Scientist: How can a small helical binder cover a surface where greasy leucines lie among acidic, basic and polar side chains? That is the problem posed by this target, a CesT-family type III secretion chaperone from Succinatimonas.

The target sequence is: MSTDNGNISNIVESVANALDLDIEWKDSLSGTIDLYGVPLVFSFEQGTLFFKSSLGTPPDEMFENAKFWRLLMEQNNFYCRLAGASLGYDAENGIISFQWAWPLVDINAARLENMLLNYSKGLEHMQTLVHQGVQEQHNEAQSFAEASLIRV

The starting 78-residue minibinder is: MSEEEYRKRLDGLLMVMKKLFKKVIENPEDYDFEDVKESAIDYIKRKGLDEEGKRYLEEVEKAKNMDELKEVLKKILS

Predicted starting complex, target first:
Amino acid sequence: MSTDNGNISNIVESVANALDLDIEWKDSLSGTIDLYGVPLVFSFEQGTLFFKSSLGTPPDEMFENAKFWRLLMEQNNFYCRLAGASLGYDAENGIISFQWAWPLVDINAARLENMLLNYSKGLEHMQTLVHQGVQEQHNEAQSFAEASLIRV
Amino acid sequence: MSEEEYRKRLDGLLMVMKKLFKKVIENPEDYDFEDVKESAIDYIKRKGLDEEGKRYLEEVEKAKNMDELKEVLKKILS
């Protein structure tokens, strides 16, 4: 009998109730939390809590833009504000993922609430940056056109 | 993603922050001052820096303890 499984499940339920979040459990250690329309897939594995959310499918012009991918890799640098979080590309599903892994020894409701807050902040940041990447793609196309008109 | 979908996702993530600020106001002893302060700053910037937002940002930056921060959060949520 593992008390970690029961304790973690009760803590997740308690936090979800306190924040009015819906949970769809897949099994006793994993499921999806609905962050007011933003899915958070979670799992507990070997004392580690994993979070994952989609940042969406990049449009073809964005996918082919090396500047966009370099920007994402820069955010994935160990100096970035994503401390412990990482970005991935799930080629099978064609999505950019935002992922977090936290080795946990002692978890409680307040700690999980704080983790959800920090996750939401990081996810919002990356969602905004991906969205701005589309805008910067358009701006660069305009800037190239304007630069070709510049004469000495 | 469409501009409509993008804004819906931002609204959802801002709602998470609002719910947590309400819990901080109710039970300030359960939360870390520096974490809440940083989150309040992020929230204000993400919501927009109009005149009201700029005032709240200044108040949050000046808050030196949870009691002061809690009072600013009450204003932000009102």

Colleague: It lays its first helix along the site, supported by a loop and the second helix. All structures and outcomes here come from computation, not from measured affinities.

Scientist: With that as the working design, how does Lys19Val/Tyr31His fare?

Colleague: It scores below the start. Binder Lys19, in the first helix, forms a salt bridge with target Asp20 and rests on target Tyr36, while Tyr31 in the binder's loop hydrogen-bonds to target Glu113. Valine cannot keep that bridge, but the candidate has no reliable placement, and either mutation could be responsible.

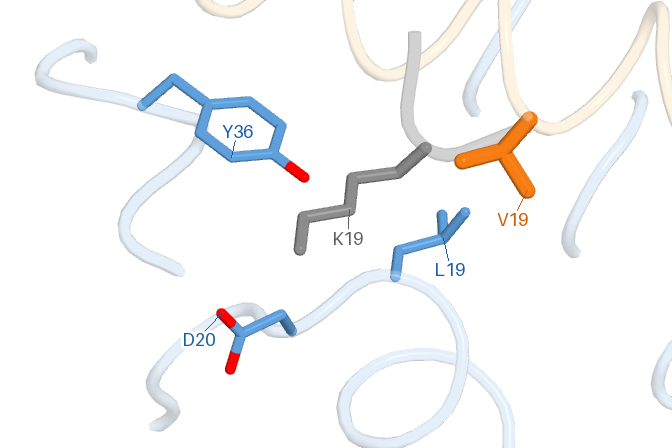
Lys19Val is shown near target Leu19, Asp20 and Tyr36, with the old side chain gray, the new one orange and target residues blue. Dashes in these pictures mark polar contacts in a single prediction; only those that persist from model to model count as bonds in the text.

Scientist: What about Leu20Ile?

Colleague: It is predicted to be tolerated, with no real change, so the start stays. This first-helix position keeps target Leu19 and Leu117 and trades Glu113 for Leu116. Either hydrophobic isomer seems to fit.

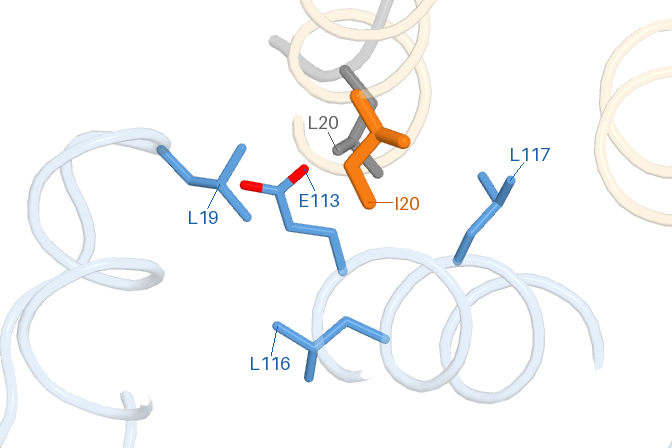
Leu20Ile is shown with target Leu19, Glu113, Leu116 and Leu117.

Scientist: And Leu10Ile/Asp30Leu?

Colleague: Computed binding goes up, and this becomes the working design. In the first helix, Ile10 keeps target Glu124 and adds Gln127. In the loop, Leu30 settles against target Ala110, which aspartate only grazes. Better nonpolar packing may explain the gain, though neither mutation can claim it alone. Meanwhile, binder Asp42 loses its salt bridge to target Lys121.

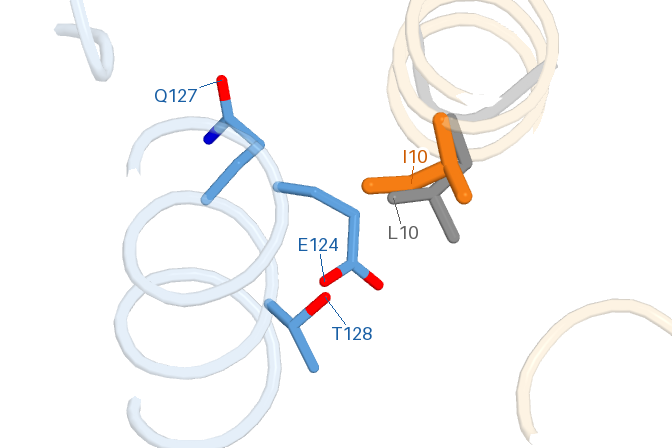
Leu10Ile is shown with target Glu124, Gln127 and Thr128.

Scientist: What does Met15Phe/Leu30Phe do?

Colleague: It scores level with the working design and is not kept. Binder Phe15, in the first helix, lies against target Tyr36, and binder Phe30 against target Ala110. The rings simply meet the same partners as the side chains they replace.

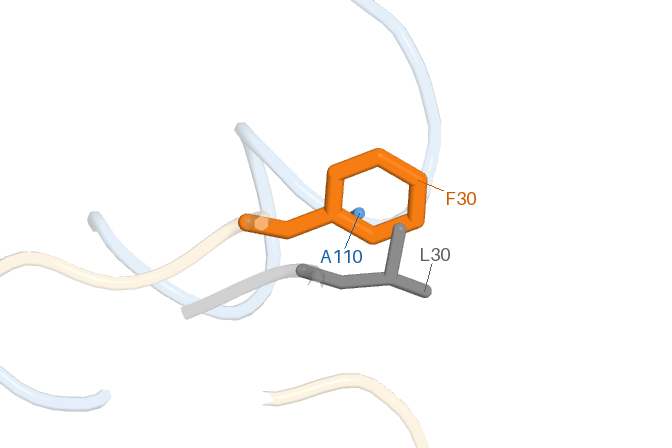
Leu30Phe is shown beside target Ala110.

Scientist: How does Leu13His/Asp32Leu compare?

Colleague: It is far inferior by the score. Binder Leu13, midway along the first helix, nestles among target Leu35, Val38, Ser120, Leu123 and Glu124, whereas Asp32 in the binder's loop hardly reaches target Asn114. Polar histidine probably suits that largely greasy pocket poorly, but the mutations come together and yield no trustworthy arrangement.

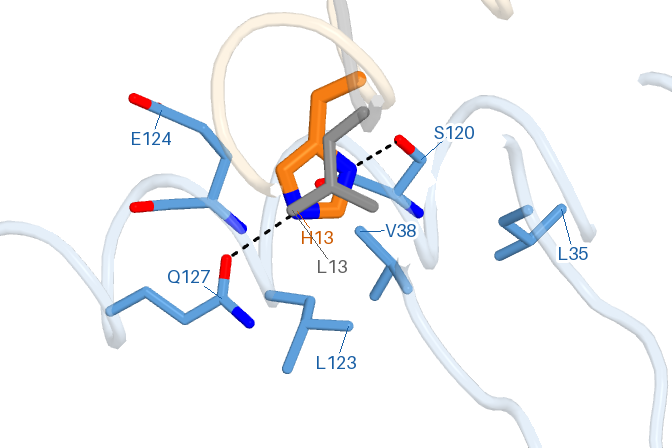
Leu13His is shown among target Leu35, Val38, Ser120, Leu123, Glu124 and Gln127.

Scientist: What happens with Gly12Arg/Leu30Asp?

Colleague: The pair is predicted to destabilize the complex severely. Binder Gly12, in the first helix, just brushes target Leu35 and Tyr36, so arginine may lack room. Restoring binder Asp30 presumably gives up the packing on target Ala110. Without a dependable bound structure, both explanations remain guesses.

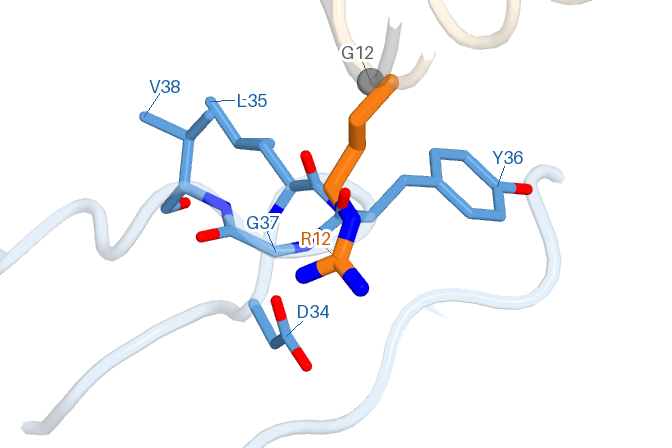
Gly12Arg is laid onto the earlier design's pose beside target Asp34, Leu35, Tyr36, Gly37 and Val38.

Scientist: And Leu20Ile/Asp35Ser?

Colleague: This candidate scores above the working design and replaces it. Binder Ile20 touches target Leu19, Leu116 and Leu117 but leaves Glu113. In the second helix, Ser35 keeps the hydrogen bond to target Asn118 and drops the one to Asn114. Binder Lys23 also loses its salt bridge to target Glu113, so the contacts offer no obvious reason for the gain. The earlier neutral result for Leu20Ile points toward the serine, although the background differs.

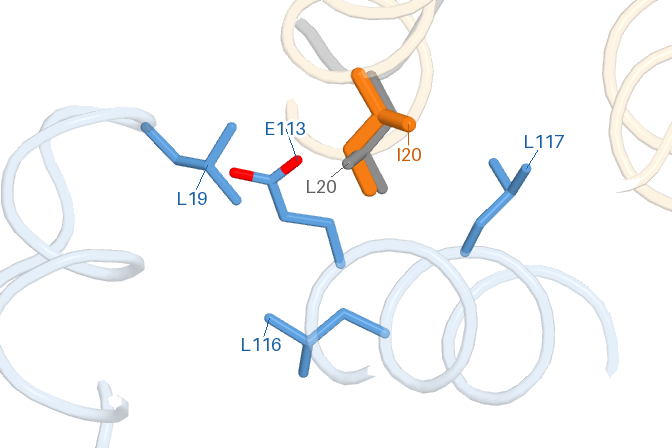
Leu20Ile is shown against target Leu19, Glu113, Leu116 and Leu117.

Scientist: What about Lys19Gly?

Colleague: Computed binding goes down sharply. The salt bridge to target Asp20 and the packing on target Tyr36 disappear, leaving a faint touch on target Leu19. Lysine probably contributes through both its charge and its long hydrocarbon stem, and glycine may also loosen the helix.

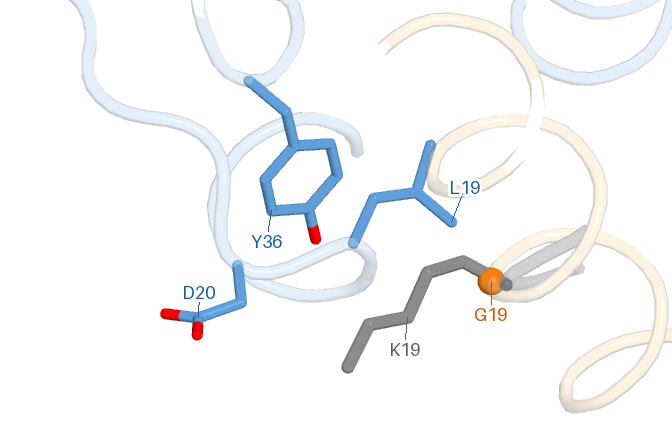
Lys19Gly is shown with target Leu19, Asp20 and Tyr36.

Scientist: How does Val16Leu fare?

Colleague: By the score, it is inferior. Binder Val16, in the first helix, fits against target Leu35, Tyr36 and Ser120. Leucine reaches target Leu21 but loses Ser120, suggesting that this spot prefers valine's compact shape.

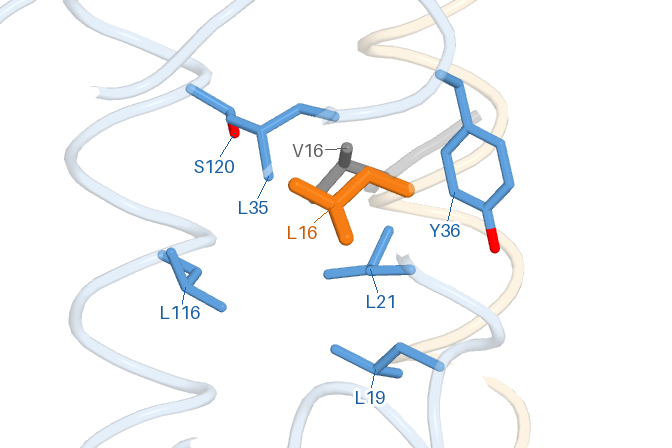
Val16Leu is shown among target Leu19, Leu21, Leu35, Tyr36, Leu116 and Ser120.

Scientist: And Ile20Leu/Ser35Glu?

Colleague: It is predicted to be damaging. That is despite binder Leu20 regaining target Glu113, binder Glu35 hydrogen-bonding to target Asn114 as well as Asn118, and binder Lys23 recovering its salt bridge. An acid at position 35 may cost more to strip of water than its bonds repay, though the pair does not isolate that effect.

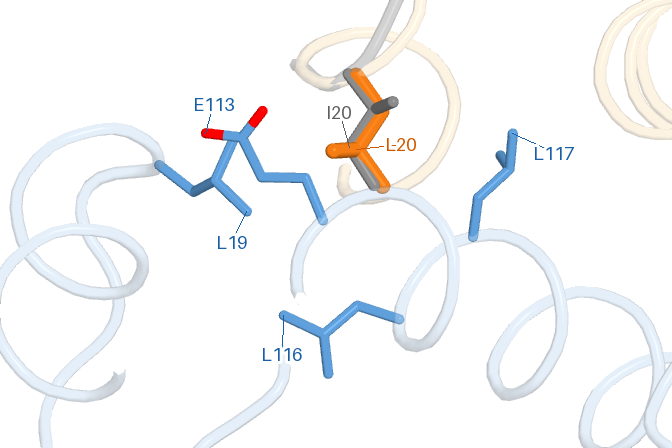
Ile20Leu is shown with target Leu19, Glu113, Leu116 and Leu117.

Scientist: What does Ile10Asn do?

Colleague: It scores far below the working design, and its position on the target becomes uncertain. Binder Ile10 leans on target Glu124 and Gln127, whose polar tips sit on nonpolar stems. Leucine and isoleucine can cover such stems, while the polar asparagine probably does so poorly.

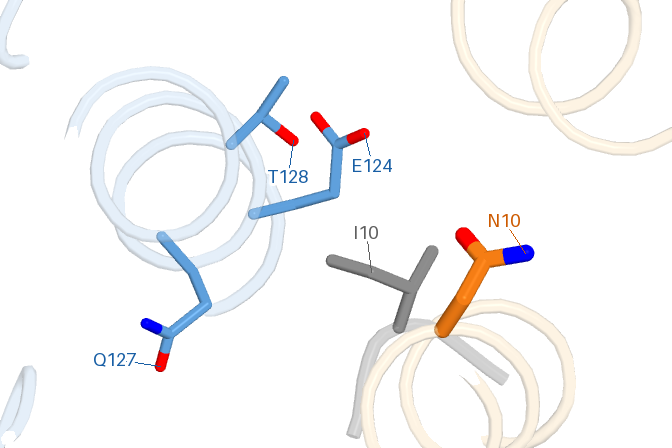
Ile10Asn is laid onto the earlier design's pose near target Glu124, Gln127 and Thr128.

Scientist: What about Glu3Arg/Val36Phe?

Colleague: Together they are predicted to destabilize the complex. Early in the first helix, Glu3 hydrogen-bonds to target His131, which arginine scarcely contacts. In the second helix, Phe36 presses on target Leu117 more fully than valine, but binder Ser35 loses its bond to target Asn118. Either mutation could carry the cost.

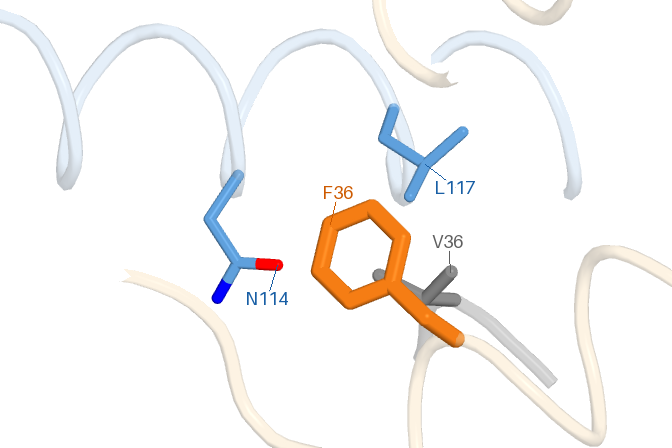
Val36Phe is shown with target Asn114 and Leu117.

Scientist: How does Tyr31Lys/Ser39Thr compare?

Colleague: Computed binding is about unchanged, so the working design stays. Binder Tyr31 lies against target Ala110 and hydrogen-bonds to Glu113, whereas lysine forms a salt bridge with that glutamate and a hydrogen bond to target Asn114. Second-helix Thr39 touches target Leu117 as serine does. Losses elsewhere, including binder Ile20's contact with target Leu116, may offset any gain.

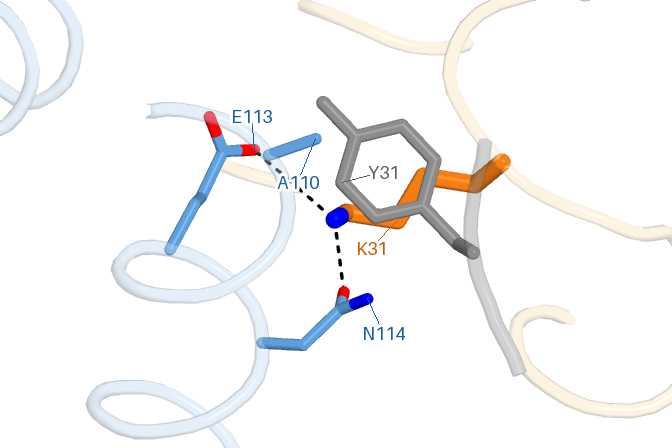
Tyr31Lys is shown with target Ala110, Glu113 and Asn114.

Scientist: And Glu3Gln?

Colleague: It is predicted to be tolerated, without benefit, and is not carried forward. Glutamine preserves the hydrogen bond to target His131, so the negative charge appears dispensable.

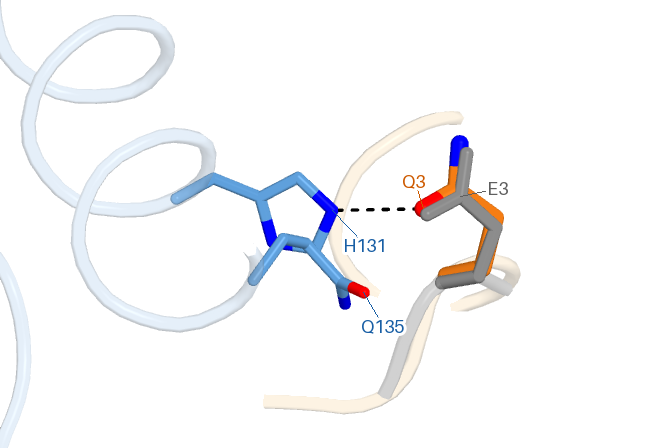
Glu3Gln is shown with target His131 and Gln135.

Scientist: What happens with Val16Tyr?

Colleague: It is predicted to be highly damaging. Tyrosine keeps target Leu35 and Tyr36, reaches Leu19, Leu21, Leu116 and Leu117, and hydrogen-bonds to the backbone of target Glu113. Yet binder Met17, Ile20 and Tyr31 lose target Ser120, Leu116 and Ala110, respectively. As with leucine here, extra bulk seems to disturb the fit despite the added reach.

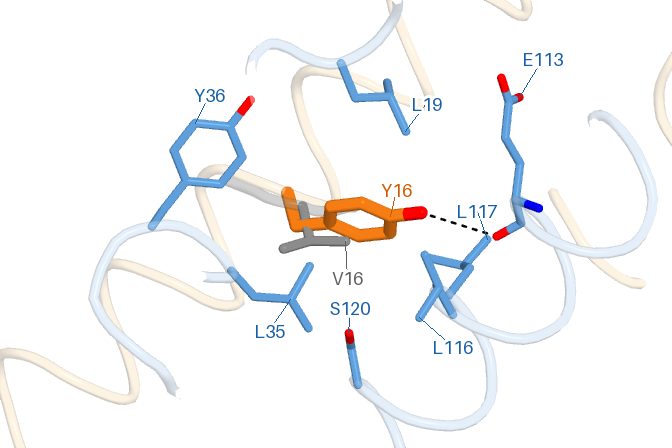
Val16Tyr is shown among target Leu19, Leu35, Tyr36, Glu113, Leu116, Leu117 and Ser120.

Scientist: What about Asp42Ser?

Colleague: It is far superior by the score and becomes the working design. Binder Asp42, in the second helix, touches target Lys121 but sits near the like charge of target Glu124. Serine keeps the lysine contact and probably relieves that repulsion. Binder Lys23 also regains its salt bridge to target Glu113.

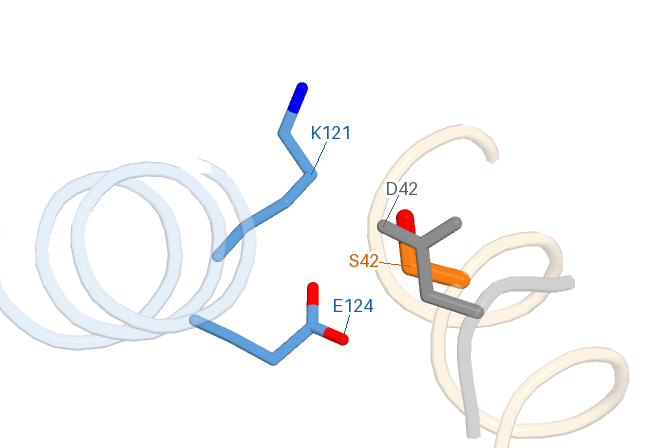
Asp42Ser is shown with target Lys121 and Glu124.

Scientist: Which candidate ranks highest overall?

Colleague: The one carrying Leu10Ile/Leu20Ile/Asp30Leu/Asp35Ser/Asp42Ser, which scores far above the start and has a confidently predicted interface.

Its sequence is: MSEEEYRKRIDGLLMVMKKIFKKVIENPELYDFESVKESAISYIKRKGLDEEGKRYLEEVEKAKNMDELKEVLKKILS

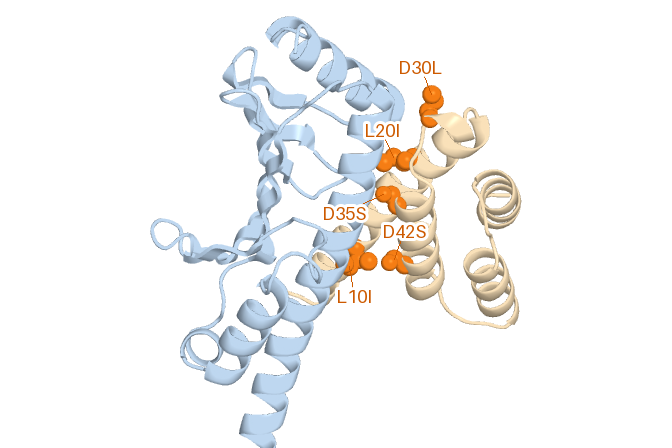
The whole final complex shows the target in pale blue and the binder in pale orange, with side chains that differ from the start as orange spheres.

Scientist: So what does this target want from a binder?

Colleague: The predictions favor a nonpolar face on the binder's first helix, with Ile10, Leu13, a compact Val16, Met17 and an aliphatic residue at position 20 covering the target's leucines and nearby side-chain stems. Around that face, they favor binder Lys19 paired with target Asp20, and accept more than one polar side chain at positions 3 and 31, facing target His131 and Glu113.

On the second helix, they favor small, neutral serine at position 42 and, less certainly, at 35. A nonpolar residue at loop position 30 may also help. They argue against polar residues at 10 and probably 13, extra bulk at 16 and possibly 12, removing the lysine at 19, and placing an acid beside target Glu124. Matching shape and charge appears to matter more than adding contacts.